Scientist: The target is the Fe-S cluster assembly protein HesB from Actinomadura: MLTLTDTAVEAIRILTDKPDVPRDSGLRIVHHDSAGGLELSIAPGPDAGDEVIETGGVRVFLQDTAAAMLGGRALNAEIAEDDVVFRITNPQGSGRR

The starting binder is this nanobody: QVQLQESGGGLVQPGSSLRLSCAASGFTFSDYYMHWVRQAPGKGPEWVSIINPDGSKTNYATSVKGRFSISRDNPSKTLYLQMNSLRPEDSAVYYCARGFRDDDNGEYEAYIDGYRGQGTQVTVSS

In silico complex, binder last:
């Protein structure tokens, strides 16, 4: 299961706590098989079959292929000058120090 | 320092074609997945297309598949979107965005919302 660091939770809150973003929106992660890469976006809700992670008042929606691929990894974020950058790191990223 | 600049938008009639460009600087362009994203007035961003680092693999949103083509030229650090058979519902500001890099340490970096350009307006109107 993908785990979220505190900074990732705050980053998702920043991106979803906006007037033009639906209330229950979250971060959606999709694996594009034909491209071999990941897409991260803000979505108003999960698609059918998504795994839903809800923690710290925010939601992450994982396409089933992405959920399998990202199991045991951590979602981290950097928040700088109102910009948000997400990182997906190996298990036990440096969330504790 | 990371900079992305979109160009090539305009006002066209339905059925027309446009080619968008995205000039990249401030990072090793050839290491990254790249995306096109669009946003119509009053709507949230809509993902359009993805291309892998060497340009050999792509995917598209269902709404544009068969009409749009993503490509890249790594020596010139430029991303392209060829848009054919344009429809009024394609009207939006189009942004290029830097995606993931899978580095040598087995970690992934994905940049969202913090690394896209100012956008280029595409308007499809009868």
């Amino acid at each position: 299961m993908l785990t979220l660091t505190d900074t990732a939770v705050e980053a998702i809150r920043i991106l979803t706590d906006k007037p033009d973003v639906p209330r229950d929106s979250g971060l959606r992660i999709v694996h594009h098989d034909s491209a071999g890469g990941l897409e991260l976006s803000i979505a108003p809700g999960p698609d059918a079959g998504d795994e839903v992670i809800e923690t710290g008042g925010v939601r992450v929606f994982l396409q089933d292929t992405a959920a399998a691929m990202l199991g045991g990894r951590a979602l981290n974020a950097e928040i700088a000058e109102d910009d948000v950058v997400f990182r997906i790191t190996n298990p036990q990223g440096s969330g504790r120090r | 320092q990371v900079q992305l600049q979109e160009s090539g938008g305009g006002l066209v009639q339905p059925g027309s074609s446009l080619r968008l460009s995205c000039a990249a600087s401030g990072f090793t362009f050839s290491d990254y997945y790249m995306h096109w994203v669009r946003q119509a007035p009053g709507k949230g961003p809509e993902w359009v297309s993805i291309i892998n680092p060497d340009g050999s693999k792509t995917n598209y949103a269902t709404s544009v598949k068969g009409r749009f083509s993503i490509s890249r030229d790594n020596p010139s650090k430029t991303l392209y979107l060829q848009m054919n058979s344009l429809r009024p519902e394609d009207s939006a500001v189009y942004y290029c965005a830097r995606g993931f890099r899978d580095d040598d340490n087995g970690e992934y970096e994905a940049y969202i919302d913090g690394y896209r350009g100012q956008g280029t307006q595409v308007t499809v109107s009868s």

How does it sit?

Colleague: The structures and outcomes here all come from computation, not experiment. Numbering is sequential along each chain, not by an antibody scheme. The nanobody's CDR3 runs along a target strand, with Y108 and A110 making backbone hydrogen bonds to target I88 and F86. CDR1, CDR2 and framework residue W47 meet the target's stretch from H32 to E39.

Scientist: What does H35->Q + K57->F do?

Colleague: Binder H35 rests against target E39, and binder K57 against target A35. The variant ranks lower than the start. It has no reliable pose, so contacts cannot show which change is responsible.

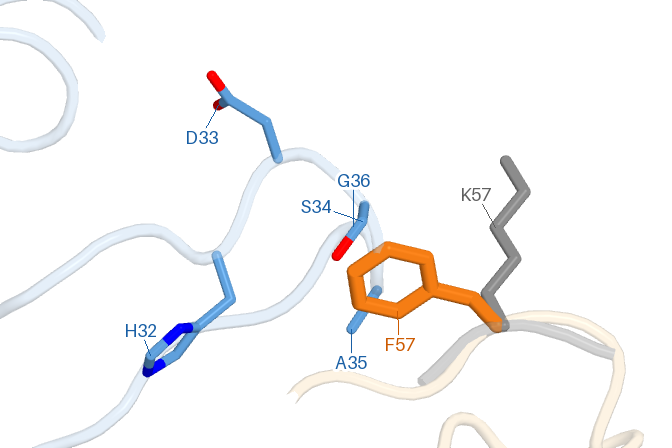
K57->F is laid onto the earlier pose near target H32, S34 and A35, with the old side chain gray, the new one orange and target residues blue. Throughout, dashed lines are the polar contacts of just the one model drawn; the text goes by what most predictions agree on, which may be fewer bonds.

Scientist: And E109->R + D113->N?

Colleague: Binder E109 forms a salt bridge with target R87, while binder D113 touches target L15. Predicted affinity is lower, and the placement is uncertain. Arginine facing arginine could turn attraction into repulsion, though that change is not isolated.

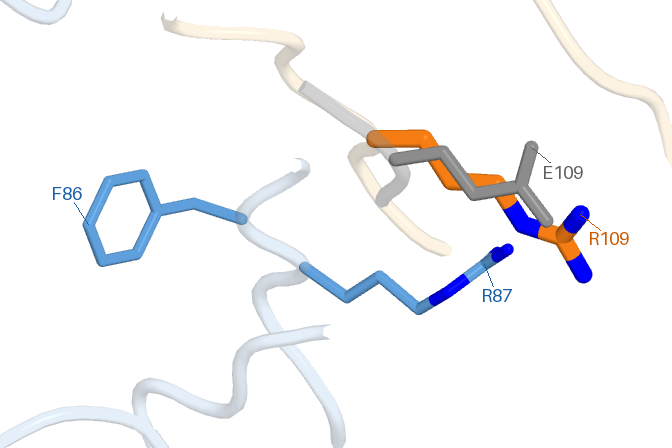
E109->R is shown beside target F86 and R87.

Scientist: What about I50->E + N59->D + Y108->M?

Colleague: Binder I50 contacts target H32, A35 and G37, and binder N59 hydrogen-bonds to that histidine. Binder Y108 lies against target M69, R73 and I88. The combination is computed to be unfavorable. No dependable structure emerges, but burying a charge or losing the aromatic ring might contribute.

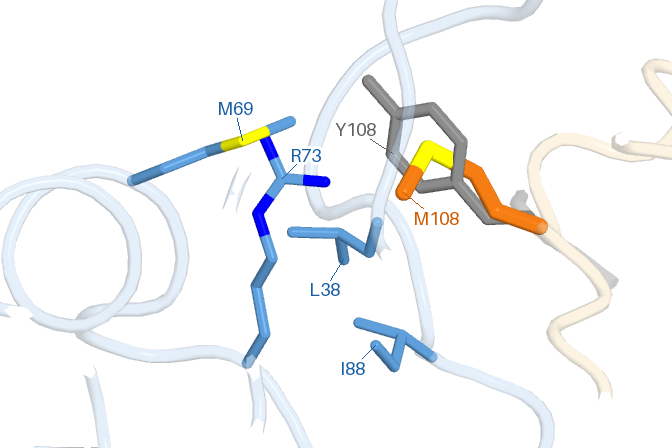
Y108->M appears among target L38, M69, R73 and I88.

Scientist: How does F100->A + Y111->P fare?

Colleague: Binder F100 covers target L38, L40 and I88, and binder Y111 touches target V85. This variant ranks lower, with its pose unresolved. Both changes remove rings, and proline may also distort the CDR3 strand.

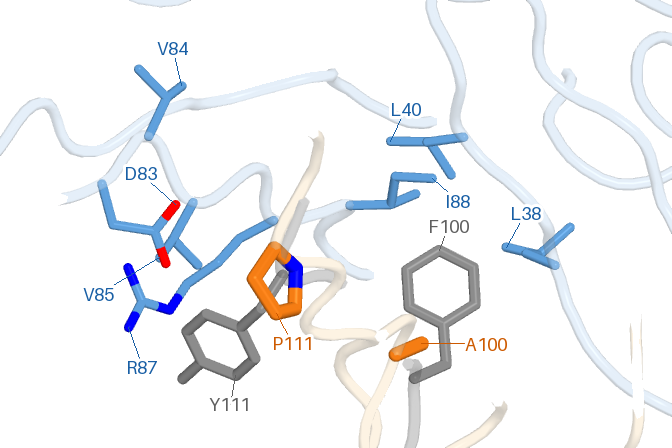
F100->A + Y111->P is shown with target L38, L40, V85 and I88.

Scientist: And Y33->L + Y108->D + G114->F?

Colleague: Binder Y33 hydrogen-bonds to the backbone of target G36, binder Y108 sits by target M69, R73 and I88, and binder G114 grazes target D83 and V84. Predicted affinity falls. The geometry is uncertain, but leucine cannot keep that hydrogen bond, and aspartate seems ill suited to a largely nonpolar patch.

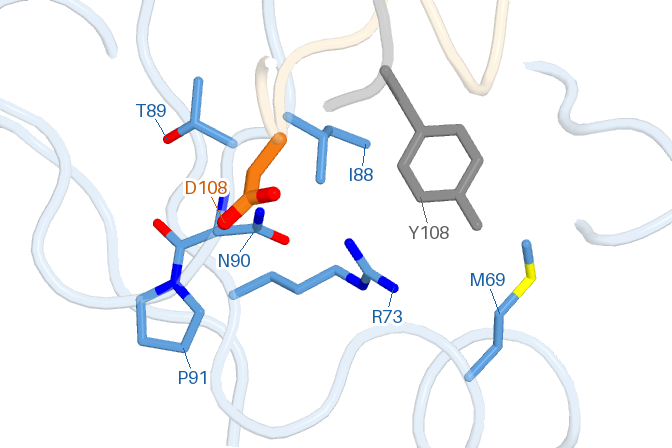
Y108->D is overlaid on the earlier pose near target M69, R73 and I88.

Scientist: What happens with I50->P + Y115->R?

Colleague: Binder I50 meets target H32, A35 and G37, and binder Y115 leans on target V85. The pair ranks lower and cannot be placed with confidence. Proline may disturb the binder strand leading into CDR2, although the arginine could also matter.

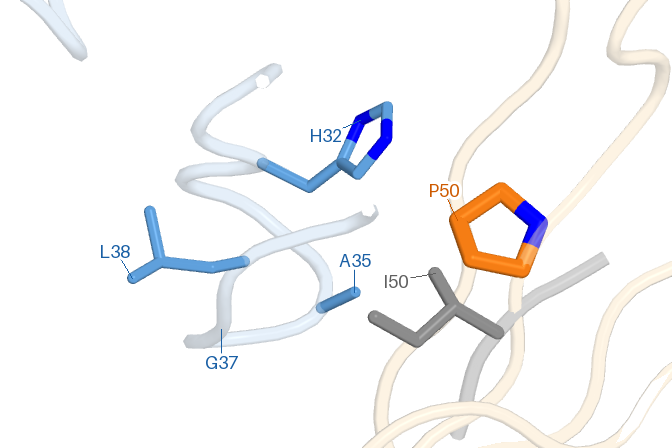
I50->P is shown beside target H32, A35, G37 and L38.

Scientist: What about F100->D + G114->I?

Colleague: Binder F100 contacts the target's hydrophobic L38, L40 and I88, while binder G114 hardly reaches target D83 and V84. The variant ranks higher and becomes the working design. The pose shifts: binder H35 gains a hydrogen bond to the backbone of target L38, and binder N105 loses one to target N90. The new D100 only brushes target G37 and L38, and I114 has no consistent partner, so the benefit may lie in the repositioning.

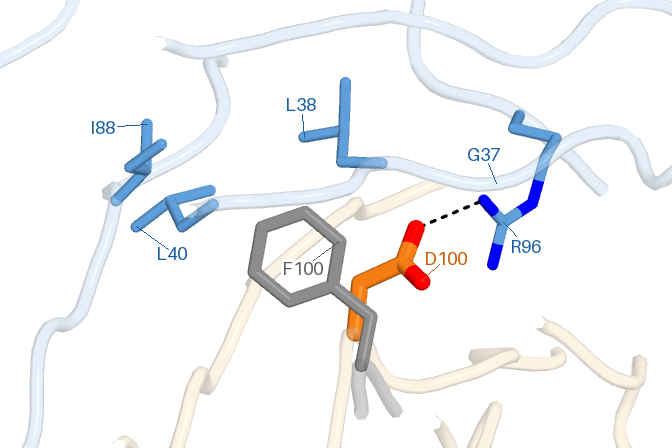
F100->D appears near target G37, L38, L40 and I88.

Scientist: From there, what does N59->V + I114->L do?

Colleague: Binder N59 hydrogen-bonds to target H32, and binder I114 has no lasting contact. Predicted affinity is far lower, with no trustworthy pose. Valine cannot supply that side-chain hydrogen bond, which is a possible cause, but the leucine may share responsibility.

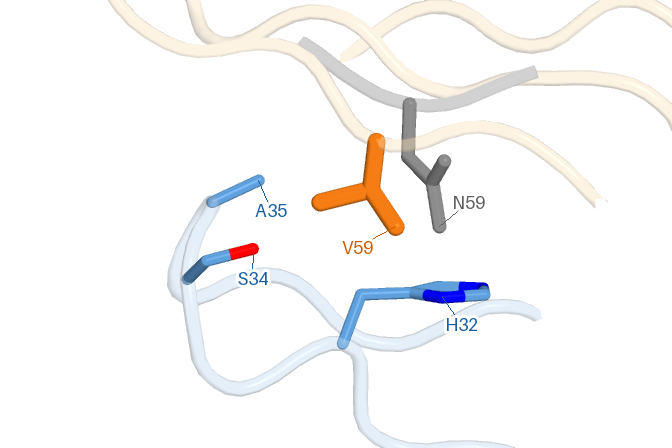
N59->V is shown with target H32, S34 and A35.

Scientist: And R101->Y + Y108->F?

Colleague: Binder R101 makes no stable contact, and binder Y108 now touches target L38 and M69. The ranking is about the same, so neither change is kept. Binder Y101 also finds no partner. Binder F108 touches those same two residues plus target L70, R73 and I88, pairing backbones with the last. The ring may matter more here than the hydroxyl.

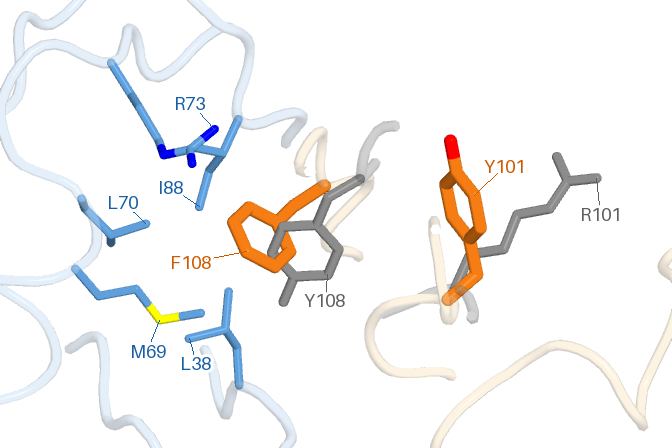
R101->Y + Y108->F is shown near target L38, M69, L70, R73 and I88, with the old binder laid onto the new pose.

Scientist: What about I50->V alone?

Colleague: Binder I50 still fits against target H32, A35 and G37. The change is computed to be strongly unfavorable, leaving the pose undetermined. Valine is only one carbon smaller, which suggests that isoleucine's full reach is needed beside the target's small alanine and glycine.

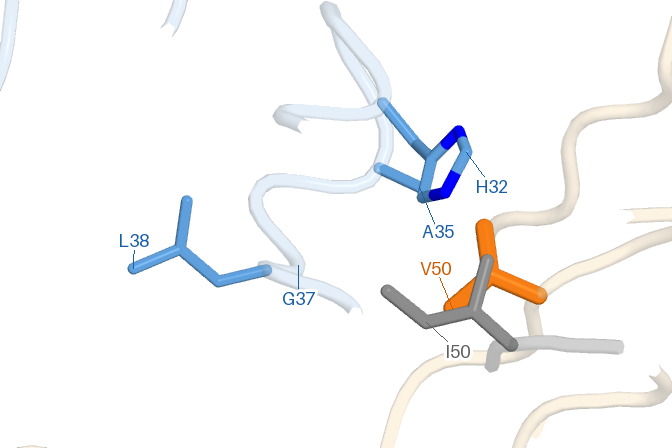
I50->V appears beside target H32, A35, G37 and L38.

Scientist: And A110->F alone?

Colleague: In the working design, binder A110 only skims target F86 and R87. Predicted affinity is higher, and the change is carried forward. Binder F110 lies against target L38 and L40 and pairs backbones with target F86. Covering those leucines probably outweighs the loss of binder H35's hydrogen bond.

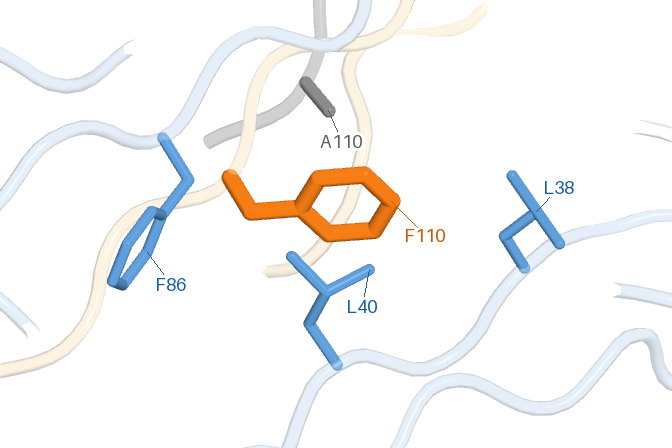
A110->F is shown with target L38, L40 and F86, the old binder overlaid on the new pose.

Scientist: How does P53->W + I112->M compare?

Colleague: Binder P53 has no regular target contact. Binder I112 touches target L15 and F86 and pairs backbones with target V84. Predicted affinity is essentially unchanged, and the working design stays. The tryptophan finds no partner, while the methionine keeps those contacts and adds target S41 and I42. Another hydrophobic side chain seems acceptable there, but more contacts need not raise the rank.

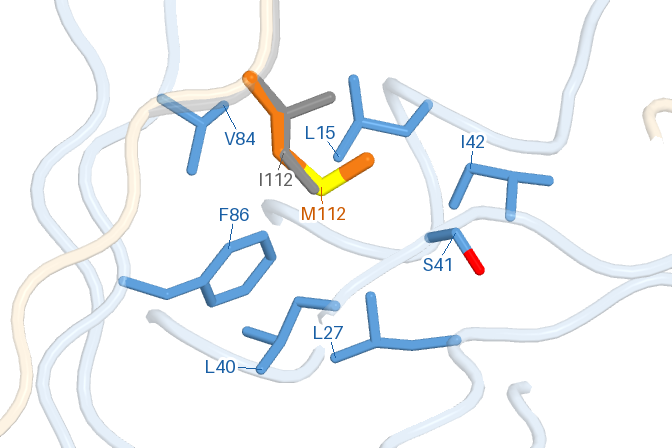
I112->M appears among target L15, S41, I42, V84 and F86.

Scientist: What about I50->P + D113->Y?

Colleague: Binder I50 touches target H32 and A35, and binder D113 sits near the like charge of target D83. The variant ranks far lower and has no convincing pose. Any relief of repulsion may be overwhelmed by losing the isoleucine, where even valine is unfavorable.

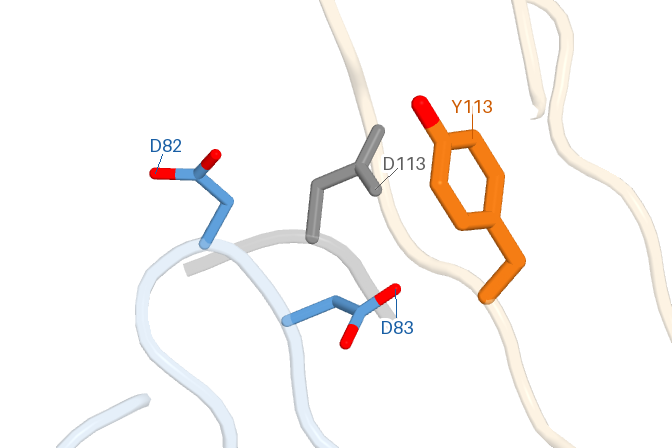
D113->Y is laid onto the earlier pose beside target D82 and D83.

Scientist: And E107->Y + F110->Y + I114->K?

Colleague: Binder E107 touches target T89, and binder F110 covers target L38 and L40. Binder I114 now contacts target I14, D82, D83 and V84, with backbone hydrogen bonds to target K18 and D82. Together the changes are computed to be unfavorable. Binder Y107 reaches target R87 and R96, binder Y110 loses target L38, and binder K114 keeps only target D83, forming a salt bridge. The lost packing and backbone bonds may cost more than that bridge returns.

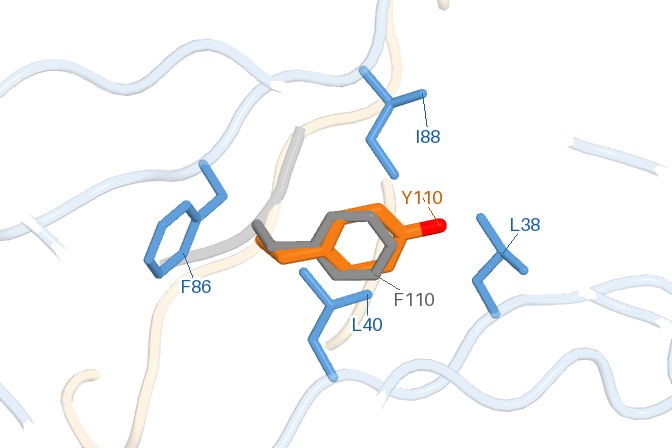
F110->Y is shown with target L38, L40, F86 and I88.

Scientist: What does I114->G do by itself?

Colleague: Binder I114 has those same contacts with target I14, K18 and D82 through V84. Predicted affinity is much lower. Glycine merely grazes target D83, and binder P45 loses contact with target I42. In this arrangement, the isoleucine appears to anchor the end of CDR3.

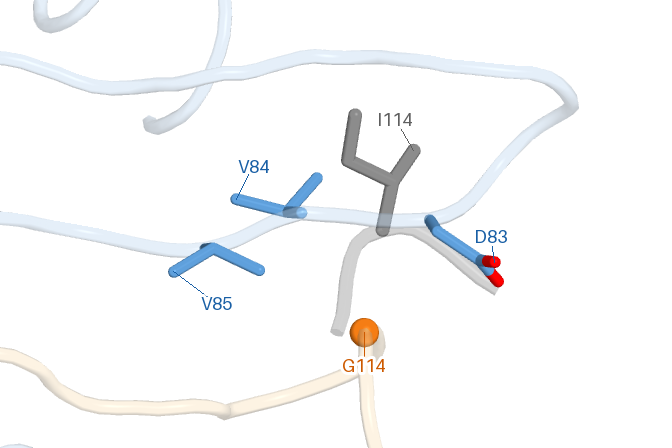
I114->G is shown near target D83, V84 and V85, with the old binder laid onto the new pose.

Scientist: And F110->P?

Colleague: Binder F110 covers target L38 and L40 and pairs backbones with target F86. Proline ranks far lower. No reliable pose is available, but proline lacks both the aromatic ring and a backbone NH, so it probably disrupts packing and strand pairing.

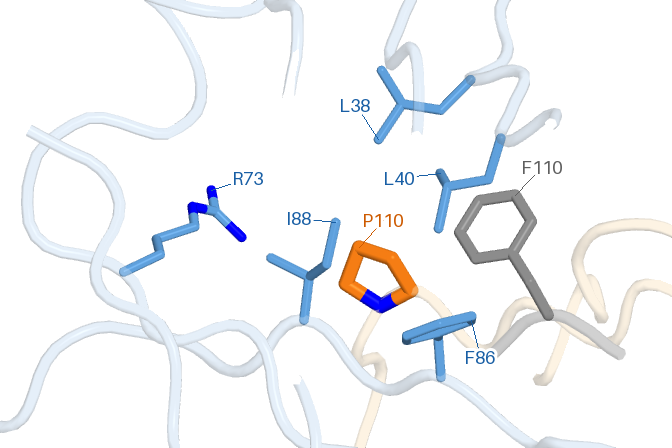
F110->P is overlaid on the earlier pose near target L38, L40 and F86.

Scientist: What about T58->V + E107->Q?

Colleague: The backbone of binder T58 hydrogen-bonds to target S34, and binder E107 rests on target T89. The pair ranks lower. Both interactions persist, so the contacts do not explain the result.

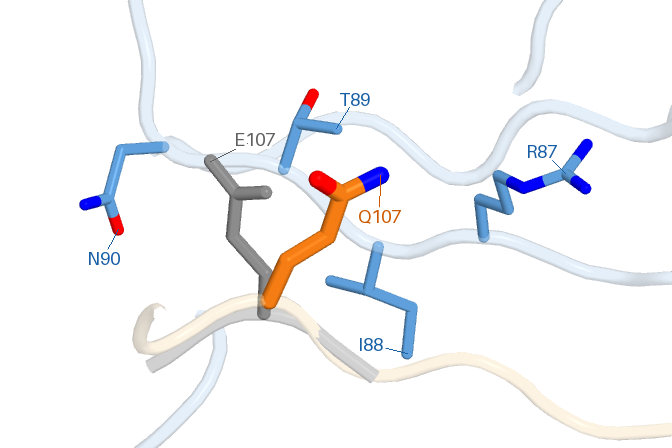
E107->Q appears beside target R87, I88, T89 and N90.

Scientist: And F110->A + D113->L + I114->G?

Colleague: Binder F110 covers target L38 and L40, binder D113 is close to target D83, and binder I114 holds the region around target D82. This variant ranks far higher and becomes the working design. Binder L113 lies against target E39 and pairs backbones with target L40. Binder A110 retains target L40 and the backbone bond to target F86, while binder G114 has no stable contact. Binder H35 and D100 both gain hydrogen bonds to the backbone of target L38, and binder I112 loses its bond to target V84.

Alanine at 110 and glycine at 114 each rank below the larger residue in single-change comparisons, so context matters. Plausibly, removing the repulsion and pairing with target L40 makes the earlier anchors unnecessary, though no variant isolates the leucine.

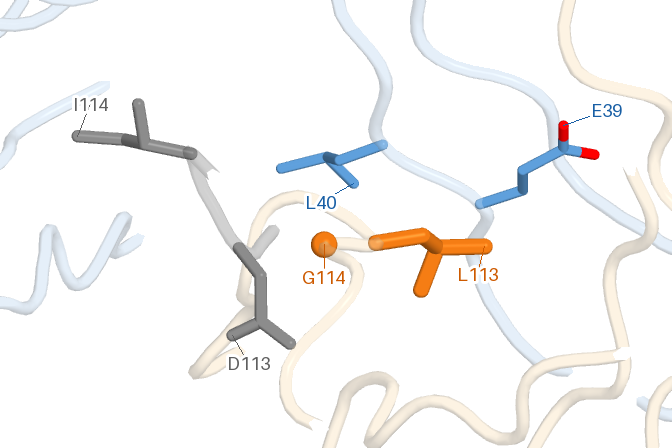
D113->L + I114->G is shown with target E39 and L40, the old binder overlaid on the new pose.

Scientist: Which design is best overall?

Colleague: That one, which ranks far higher than the start and has a confidently predicted interface. Its net changes are just F100->D + D113->L, giving this sequence: QVQLQESGGGLVQPGSSLRLSCAASGFTFSDYYMHWVRQAPGKGPEWVSIINPDGSKTNYATSVKGRFSISRDNPSKTLYLQMNSLRPEDSAVYYCARGDRDDDNGEYEAYILGYRGQGTQVTVSS

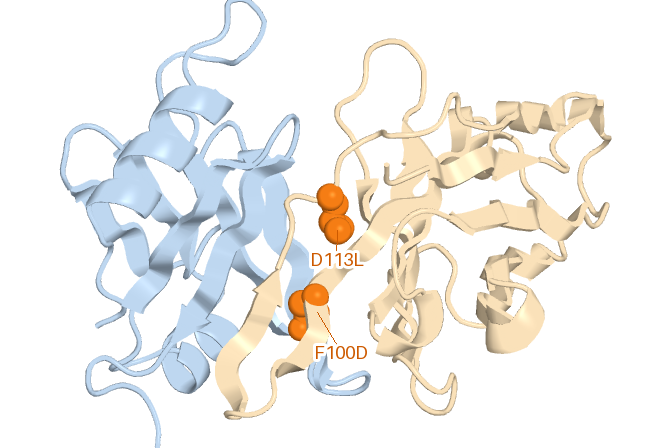
The whole final complex shows the target in pale blue and the binder in pale orange, with side chains that differ from the start as orange spheres.

Scientist: So what does this target want from a binder?

Colleague: The predictions favor a CDR3 that pairs backbones with two target strands, through binder 108 and 110 to target I88 and F86, and through binder 113 to target L40. On the binder, they favor an aromatic ring at 108, a hydrophobic side chain at 112, and glutamate at 109 opposite target R87. Binder L113 and D100 are favored in combination, with D100 and H35 hydrogen-bonding to the backbone of target L38. Small residues suffice at binder 110 and 114 in that setting, whereas phenylalanine and isoleucine are preferred when both 100 and 113 are aspartate.

Against target H32 through G37, the predictions favor keeping binder I50, and probably the hydrogen-bonding Y33 and N59. They argue against shortening binder I50 or putting proline in the pairing strand and, less certainly, against placing like charges beside target R87 or D83.